Mutating a nanobody against an ACT domain-containing protein

The target was an ACT domain-containing protein from Abyssisolibacter fermentans: MQKTIKAQLKNGLDSLVRVTNILRKKEFNIKDISMTSTSNRCCSDLIITIYENEGLGVKQVINQMEKIIDIYEIREVN

The starting nanobody, numbered sequentially along its chain: QVQLVETGGGLVQPGGSLRLSCTASGFTFSEKRMTWYRQAPGKQRELVAVILADGIRTNYTDSVRGRFTISRDNTKNMVYLQMNSLKPEDTAVYYCNVTANESWGQGTQVTVSS

Folding the sequences together gives this model.
């Protein structure tokens, strides 16, 4: 089953590195990751799609992302 | 069920101070970041300040940086917003919230006028 998470990143690339490093270390099953920045804003749109496994689901991804200060508006979407 | 109760609003003169409080229940407060938002009439709700679970890492929207301070007490399940040097532009209903919660509290009105 696929689940999608959206968020806003400040310091885009640095924040993306922190997110992807955690997802790699925790062995989440990632289908897609995208970051879209605009030249006129300090923030980037982050979209992550995962395949859920037992104990490796959308809730666990959100819990990890909450520990990173420069990530905002973290939410599950369908 | 998440419940959020905001208090501490009121009427103040420009340059004044207020301290807002938020009592939270229905989730593990000590493990979640908390965010203050505000909504002025006719405008979208905007982020004001965020504090991580450790109570140390914080951030602010630019218009309040240096004037507002977010803090929390994990033993009381409370988050606070100390607002100094208030301006008429800070007039809004203030809300606290936790990640992914769609059930907002009533908020607390802050009015800054002479």
């Amino acid at each position: 089953m696929q689940k999608t998470i959206k968020a806003q990143l400040k310091n885009g690339l640095d924040s993306l590195v922190r997110v992807t490093n955690i997802l790699r270390k925790k062995e989440f099953n990632i289908k897609d990751i995208s970051m879209t920045s605009t030249s006129n804003r300090c923030c980037s749109d982050l979209i992550i799609t995962i395949y859920e496994n037992e104990g490796l689901g959308v809730k666990q991804v959100i819990n990890q992302m909450e520990k990173i200060i420069d990530i905002y508006e973290i939410r599950e979407v369908n | 069920q998440v419940q959020l109760v905001e208090t501490g609003g009121g009427l103040v003169q420009p340059g004044g101070s207020l301290r807002l409080s938020c009592t939270a229940s229905g989730f593990t407060f000590s493990e979640k970041r908390m965010t203050w938002y505000r909504q002025a009439p006719g405008k979208q709700r905007e982020l004001v300040a965020v504090i991580l679970a450790d109570g140390i890492r914080t951030n602010y929207t630019d218009s309040v940086r240096g004037r507002f301070t977010i803090s929390r007490d994990n033993t009381k399940n409370m988050v606070y917003l100390q607002m100094n040097s208030l301006k008429p532009e800070d007039t809004a209903v203030y809300y606290c919230n936790v990640t992914a919660n769609e059930s907002w509290g009533q908020g607390t009105q802050v009015t800054v006028s002479s």

Every structure and binding effect described here was computed rather than measured.

1. R57P replaced Arg57 in the binder's CDR2, which hydrogen-bonded to the backbone of target Lys67. Our model estimated that R57P greatly diminished binding, so the starting design remained the current lead. The variant could not be placed reliably on the target. Proline lacks an amide hydrogen and restricts the backbone, so it may have distorted CDR2.

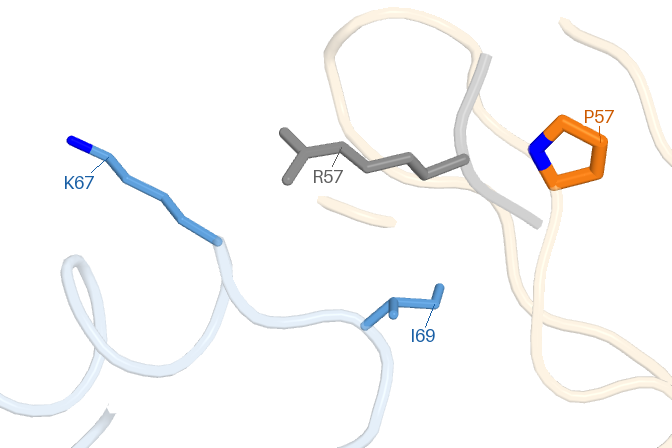
R57P beside target Lys67 and Ile69, with the old side chain in gray, the new one in orange and target residues in blue. Only one of the repeated predictions is pictured each time, with dashes for its possible hydrogen bonds; a bond that most other predictions lack is treated as absent in the text.

2. V50L lengthened CDR2 residue Val50, which only grazed target Ile69 and Tyr72. With this mutation, binding was predicted to be better, and the variant became the current lead. Leu50 packed against target Tyr72, and binder Lys32 gained packing against target Glu66. The extra carbon probably let the side chain reach the aromatic ring.

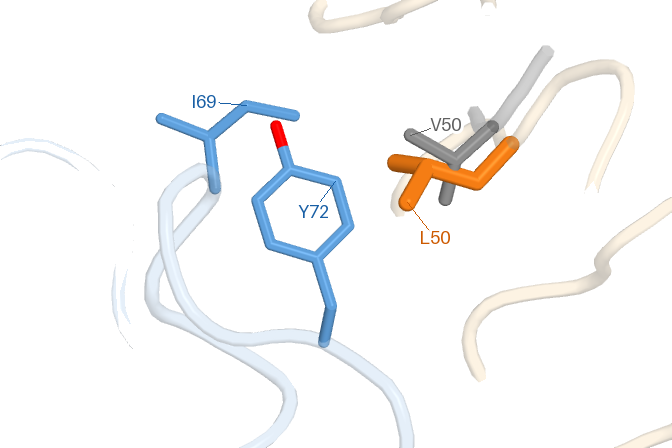
V50L beside target Ile69 and Tyr72.

3. T99V changed CDR3 residue Thr99, which hydrogen-bonded to target Glu66 and lay against both Glu66 and Ile74. After T99V, the binder was expected to hold on about as tightly as the current lead, and the mutation was set aside. Val99 kept the packing without the hydrogen bond, suggesting that the hydroxyl was dispensable.

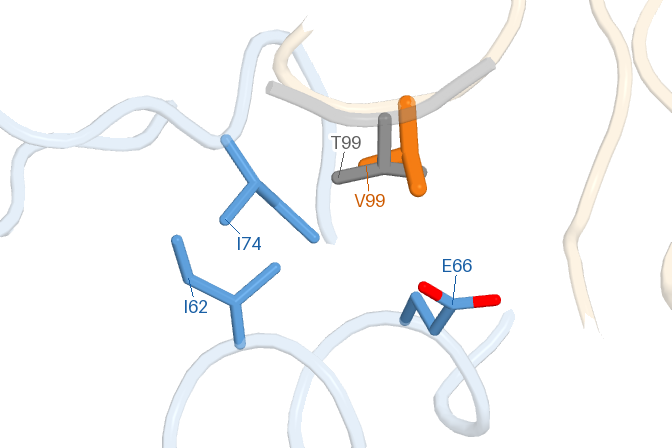
T99V with target Ile62, Glu66 and Ile74.

4. L52Y put tyrosine in place of CDR2 residue Leu52, which rested on target Ile69. For this binder, the modelled association was strongly disfavored relative to the current lead, and leucine stayed. No dependable bound structure emerged. The larger, rigid ring may not have fitted the space that leucine occupied.

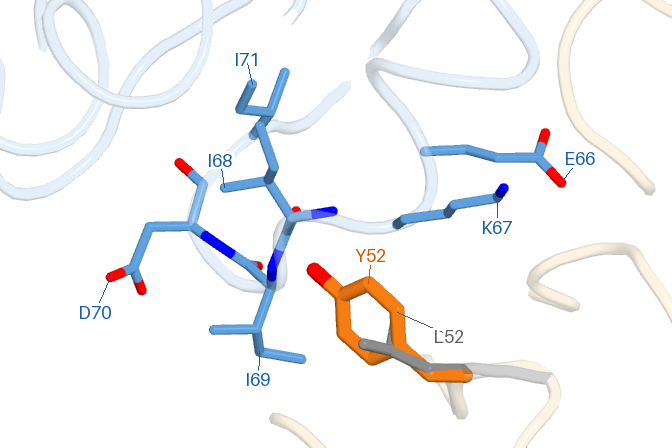
L52Y beside the target segment from Glu66 to Ile71.

5. K32H altered CDR1 residue Lys32, which hydrogen-bonded to Asn63 in a target helix and met target Glu66 through packing and a salt bridge. By prediction, K32H probably improved binding, and it joined the current lead. His32 packed against Glu66 and hydrogen-bonded to it. A compact ring may have been less costly to hold in place than flexible lysine, though the contacts alone did not explain the gain.

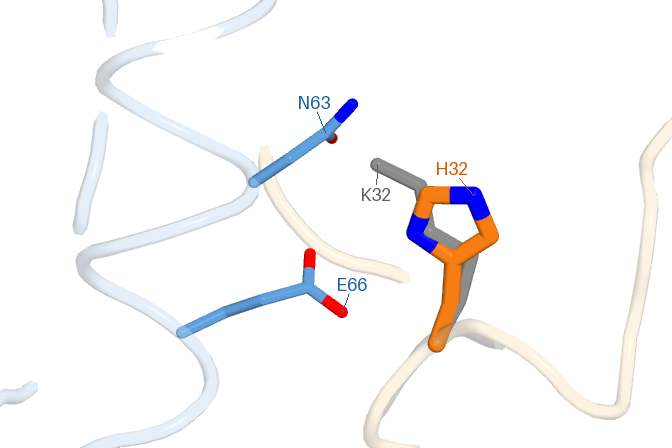
K32H with target Asn63 and Glu66.

6. T58I changed CDR2 residue Thr58, which made only glancing contact with target Ile69. This variant was computed to bind about as tightly as the current lead and was not kept. Ile58 hardly reached Ile69 either, so its added hydrophobic surface apparently went unused.

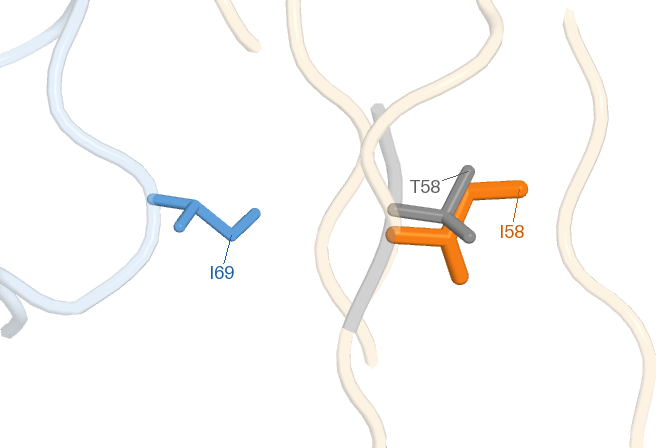
T58I beside target Ile69.

7. L52Y was tried again, now with His32 in the binder and Leu52 still resting on target Ile69. Our model estimated that it sharply diminished binding, and the current lead stood. Again the complex could not be modelled with confidence. The repeat suggested that tyrosine fitted poorly whether binder position 32 held lysine or histidine.

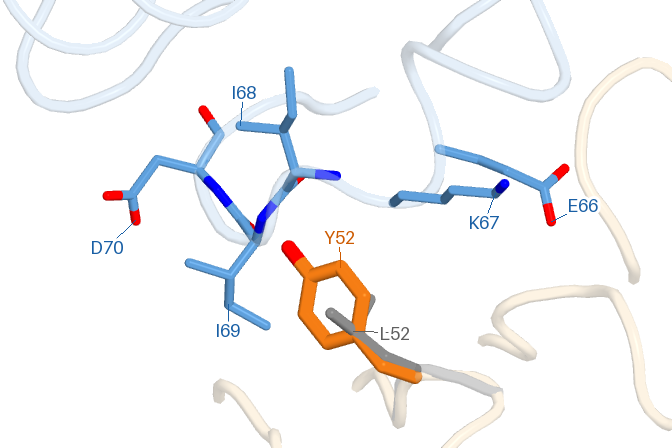
L52Y beside the target segment from Glu66 to Asp70.

8. E31R/R57F changed two peripheral binder residues: Glu31 in CDR1 skimmed target Glu66, while Arg57 by now only brushed target Lys67 and Ile69. With both mutations, predicted binding was far poorer, and neither was kept. No trustworthy pose was found. Either the charge reversal or the new aromatic ring could have been responsible, and this step could not separate them.

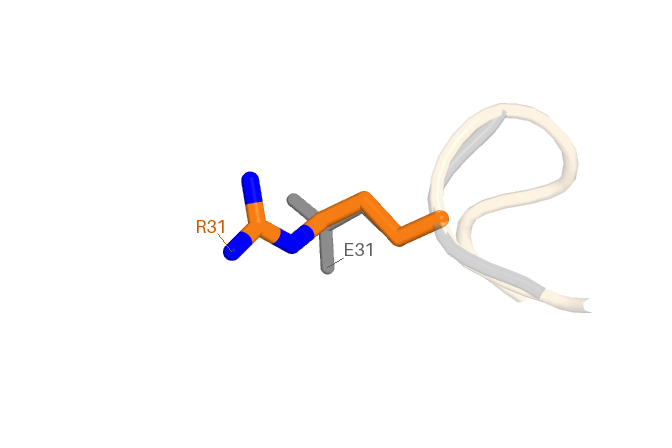
The E31R mutation of the pair, with no target residue near enough to be drawn.

9. T58P put proline at binder Thr58, on the fringe of target Ile69. After T58P, the binder was expected to hold on far more loosely than the current lead, so threonine stayed. The variant's placement was uncertain. Since isoleucine had been tolerated here, the likely cause was proline's effect on the backbone.

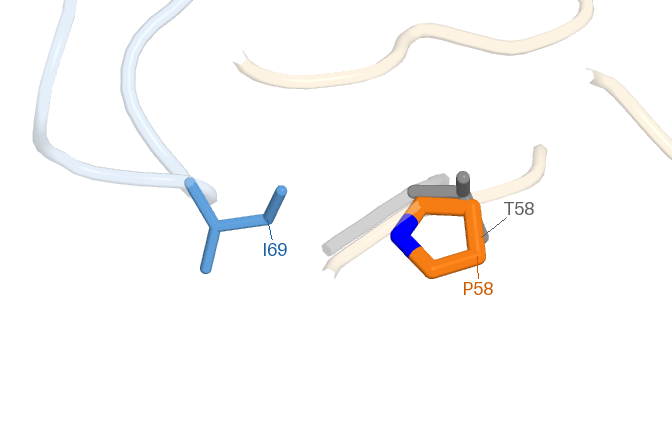
T58P beside target Ile69.

10. R57N shortened and neutralized binder Arg57, which lightly touched target Lys67 and Ile69. The modelled association was on par with the current lead, which was retained. Asn57 only grazed Ile69. Arginine's charge and reach therefore seemed unnecessary, supporting a backbone explanation for step 1.

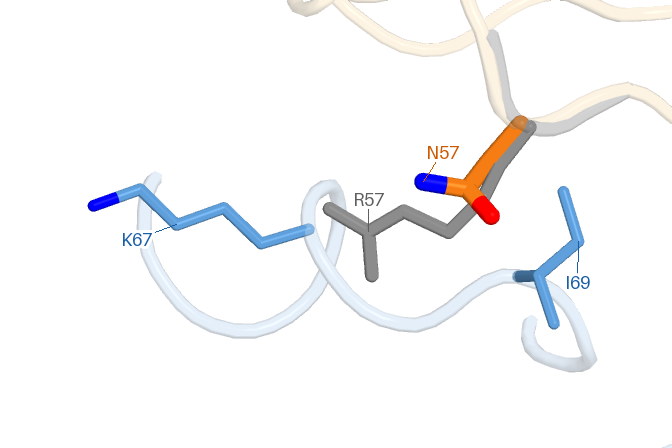
R57N with target Lys67 and Ile69.

11. N59S trimmed CDR2 residue Asn59, which lay against target Ile69 and hydrogen-bonded to target Tyr72. By prediction, N59S probably made no difference to binding, and it was not adopted. Ser59 kept both interactions and also packed against Tyr72. Another small polar side chain could apparently do the same job.

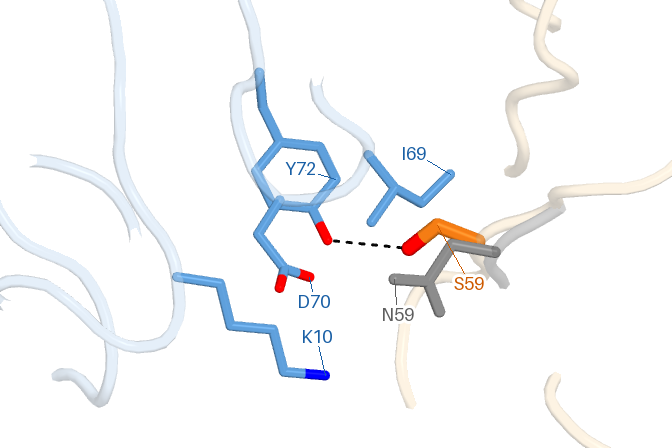
N59S with target Lys10, Ile69, Asp70 and Tyr72.

12. H32Y/T99V changed two binder residues that each packed against and hydrogen-bonded to target Glu66, with Thr99 also touching target Ile74. The variant was computed to bind far less tightly than the current lead and was dropped. It gave no reliable complex. T99V alone had been neutral earlier, so tyrosine's bulk was the likelier cause, although disturbing both partners of Glu66 together may also have mattered.

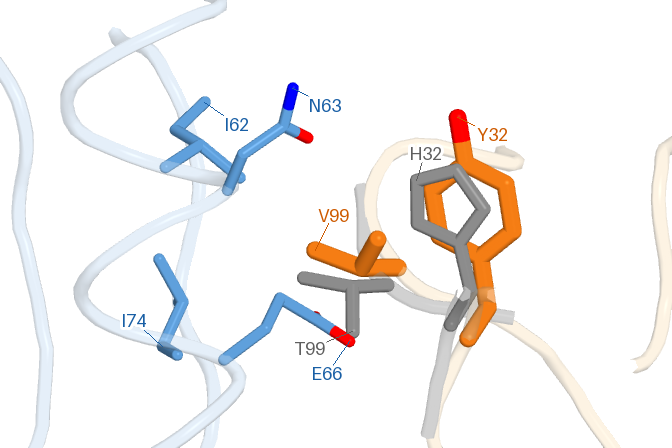
H32Y/T99V with target Ile62, Asn63, Glu66 and Ile74.

13. R33I/N59D altered CDR1 and CDR2 together. Binder Arg33 hydrogen-bonded to the backbone of target Glu66, Ile68 and Ile71, and also held Glu66 through packing and its own backbone; binder Asn59 contacted target Ile69 and Tyr72. Our model estimated that the pair greatly diminished binding, and it was discarded. The binder took a different pose, with Ile33 grazing target Thr4, Ile47 and Thr49, while Asp59 formed salt bridges with target Lys6 and Arg75 and lay against Val77. Losing arginine's hydrogen bonds plausibly released the original site, but neither mutation was isolated here.

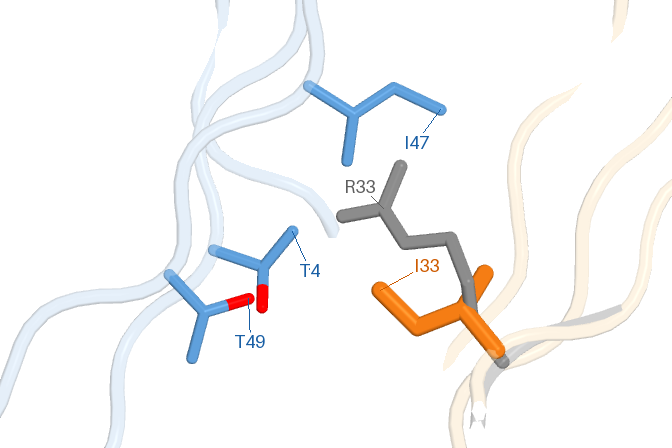
The R33I mutation of the pair, with target Thr4, Ile47 and Thr49.

14. E31R alone reversed the charge of binder Glu31, which skimmed target Glu66. With this mutation, binding was predicted to be comparable, and the current lead stood. Arg31 scarcely reached Glu66, so the opposite charges apparently gained little. This pointed to R57F as the main liability in step 8.

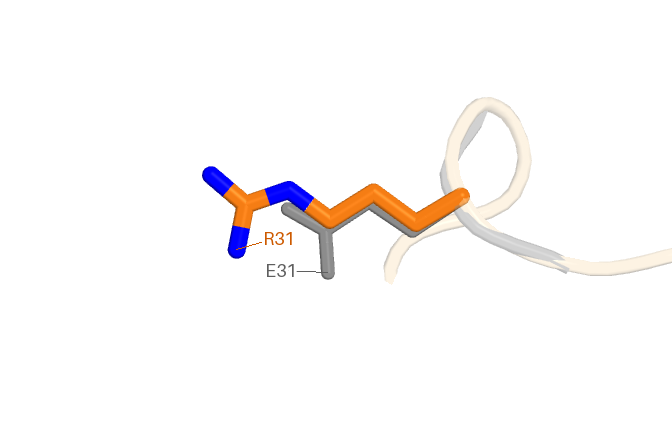
E31R, with no target residue near enough to be drawn.

15. N59D/T99V changed binder Asn59, which contacted target Ile69 and Tyr72, and binder Thr99, which contacted target Glu66 and Ile74. Afterward, the binder was expected to hold on more tightly than the current lead, and both mutations were carried forward. Asp59 formed a salt bridge with target Lys10, packed against Ile69 and Tyr72, and kept the hydrogen bond to Tyr72. Val99 lost the hydrogen bond to Glu66 but extended its packing to target Ile62, and binder Leu50 now reached Ile69. The salt bridge was a plausible source of the gain, although T99V had been neutral alone only in an earlier design and may have contributed.

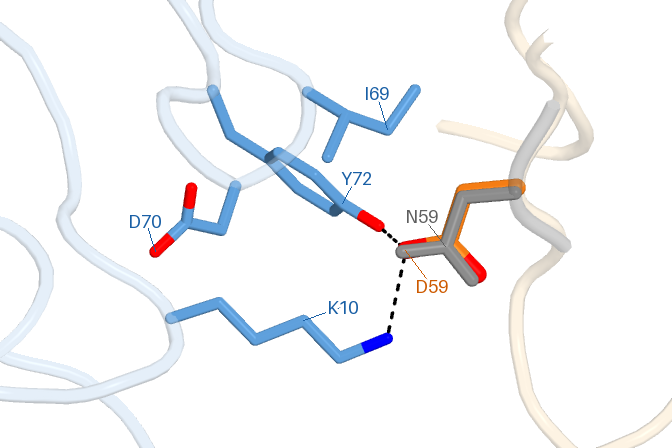
The N59D mutation of the pair, with target Lys10, Ile69, Asp70 and Tyr72.

16. D59M replaced binder Asp59, which paired with target Lys10, hydrogen-bonded to target Tyr72 and lay against Ile69 and Tyr72. The modelled association was disfavored relative to the current lead, so aspartate stayed. Met59 kept the packing but neither polar interaction, and binder Leu50 lost its packing against Ile69 and Tyr72. Hydrophobic contact alone seemed a poor substitute for the carboxylate.

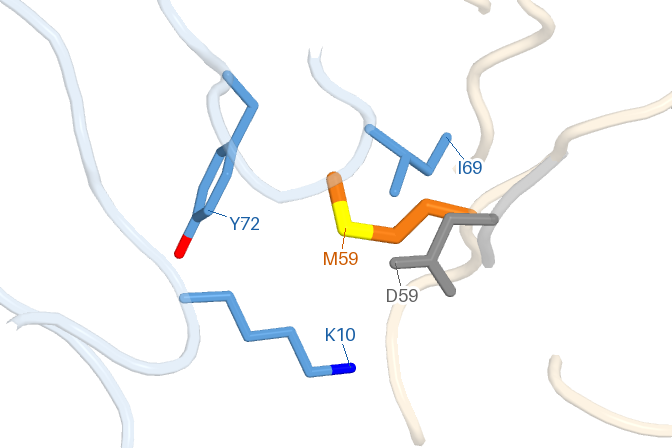
D59M with target Lys10, Ile69 and Tyr72.

17. R33Q put glutamine at binder Arg33, which bridged the backbone of target Glu66, Ile68 and Ile71. By prediction, R33Q severely impaired binding, and it was rejected. Gln33 kept the Glu66 contacts but lost the hydrogen bonds to Ile68 and Ile71, while binder Leu50 no longer packed against target Ile69. Glutamine probably lacked the length and the array of donors needed to span those backbone carbonyls.

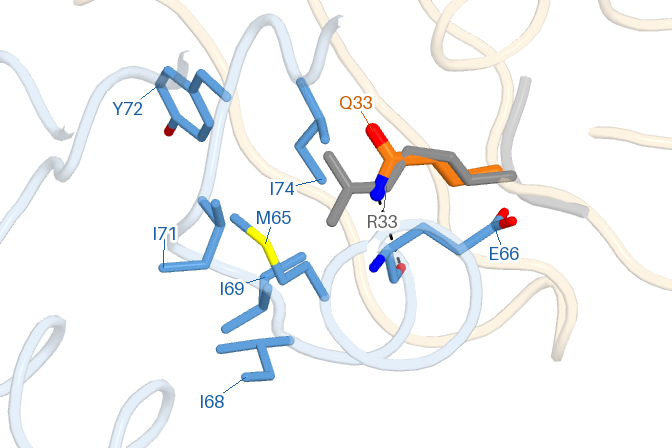
R33Q with target residues including Glu66, Ile68, Ile69 and Ile71.

18. L50V/A100G shortened two binder side chains. Leu50 lay against target Ile69 and Tyr72, while Ala100 in CDR3 rested on target Ile62 and shared a backbone-to-backbone hydrogen bond with target Ile74. The variant was computed to bind less tightly than the current lead and was not kept. Val50 packed only against Tyr72, and Gly100 made no lasting target contact. Shorter reach, consistent with step 2, and glycine's flexibility may both have contributed.

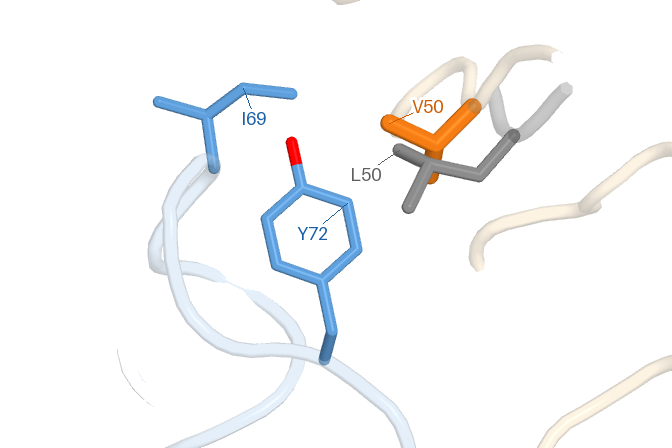
The L50V mutation of the pair, with target Ile69 and Tyr72.

The best design overall came from step 15 and carried K32H/V50L/N59D/T99V. It was predicted to bind far better than the starting nanobody, and its interface was modelled with moderate confidence.

Its sequence was: QVQLVETGGGLVQPGGSLRLSCTASGFTFSEHRMTWYRQAPGKQRELVALILADGIRTDYTDSVRGRFTISRDNTKNMVYLQMNSLKPEDTAVYYCNVVANESWGQGTQVTVSS

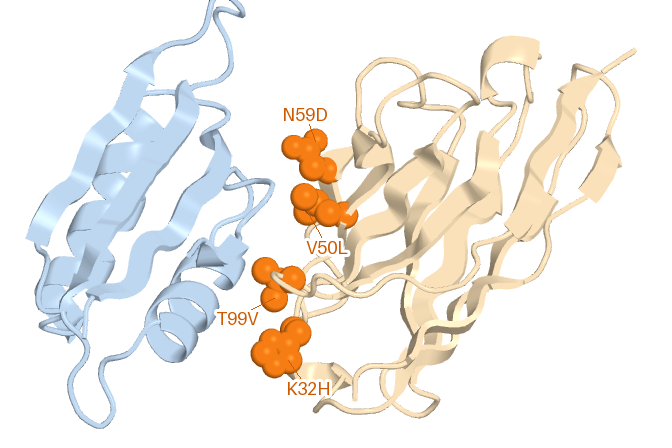
The whole final complex, with the target in pale blue, the binder in pale orange and the side chains of K32H/V50L/N59D/T99V as orange spheres.

Against this target, the predictions favored arginine at binder position 33, long enough to hydrogen-bond to the backbone of target Glu66, Ile68 and Ile71, with histidine at binder position 32 engaging Glu66. Target Ile69 and Tyr72 were best covered by leucines at binder positions 50 and 52, alongside framework Leu47, which lay against Tyr72 but was never varied. Binder position 59 suited a short polar side chain, and aspartate, adopted together with Val99, added a salt bridge to target Lys10. In CDR3, valine or threonine at 99 and alanine at 100 supplied compact packing against target Ile62 and Ile74, with Ala100 also pairing with the target backbone.

The predictions disfavored replacing binder Arg33, placing proline at 57 or 58, tyrosine at 52, or methionine instead of aspartate at 59. Tyrosine at 32, phenylalanine at 57 and glycine at 100 were also suspect, although each was tried only in a pair. At the binder's rim, Arg31, Asn57 and Ile58 were tolerated but offered no predicted gain.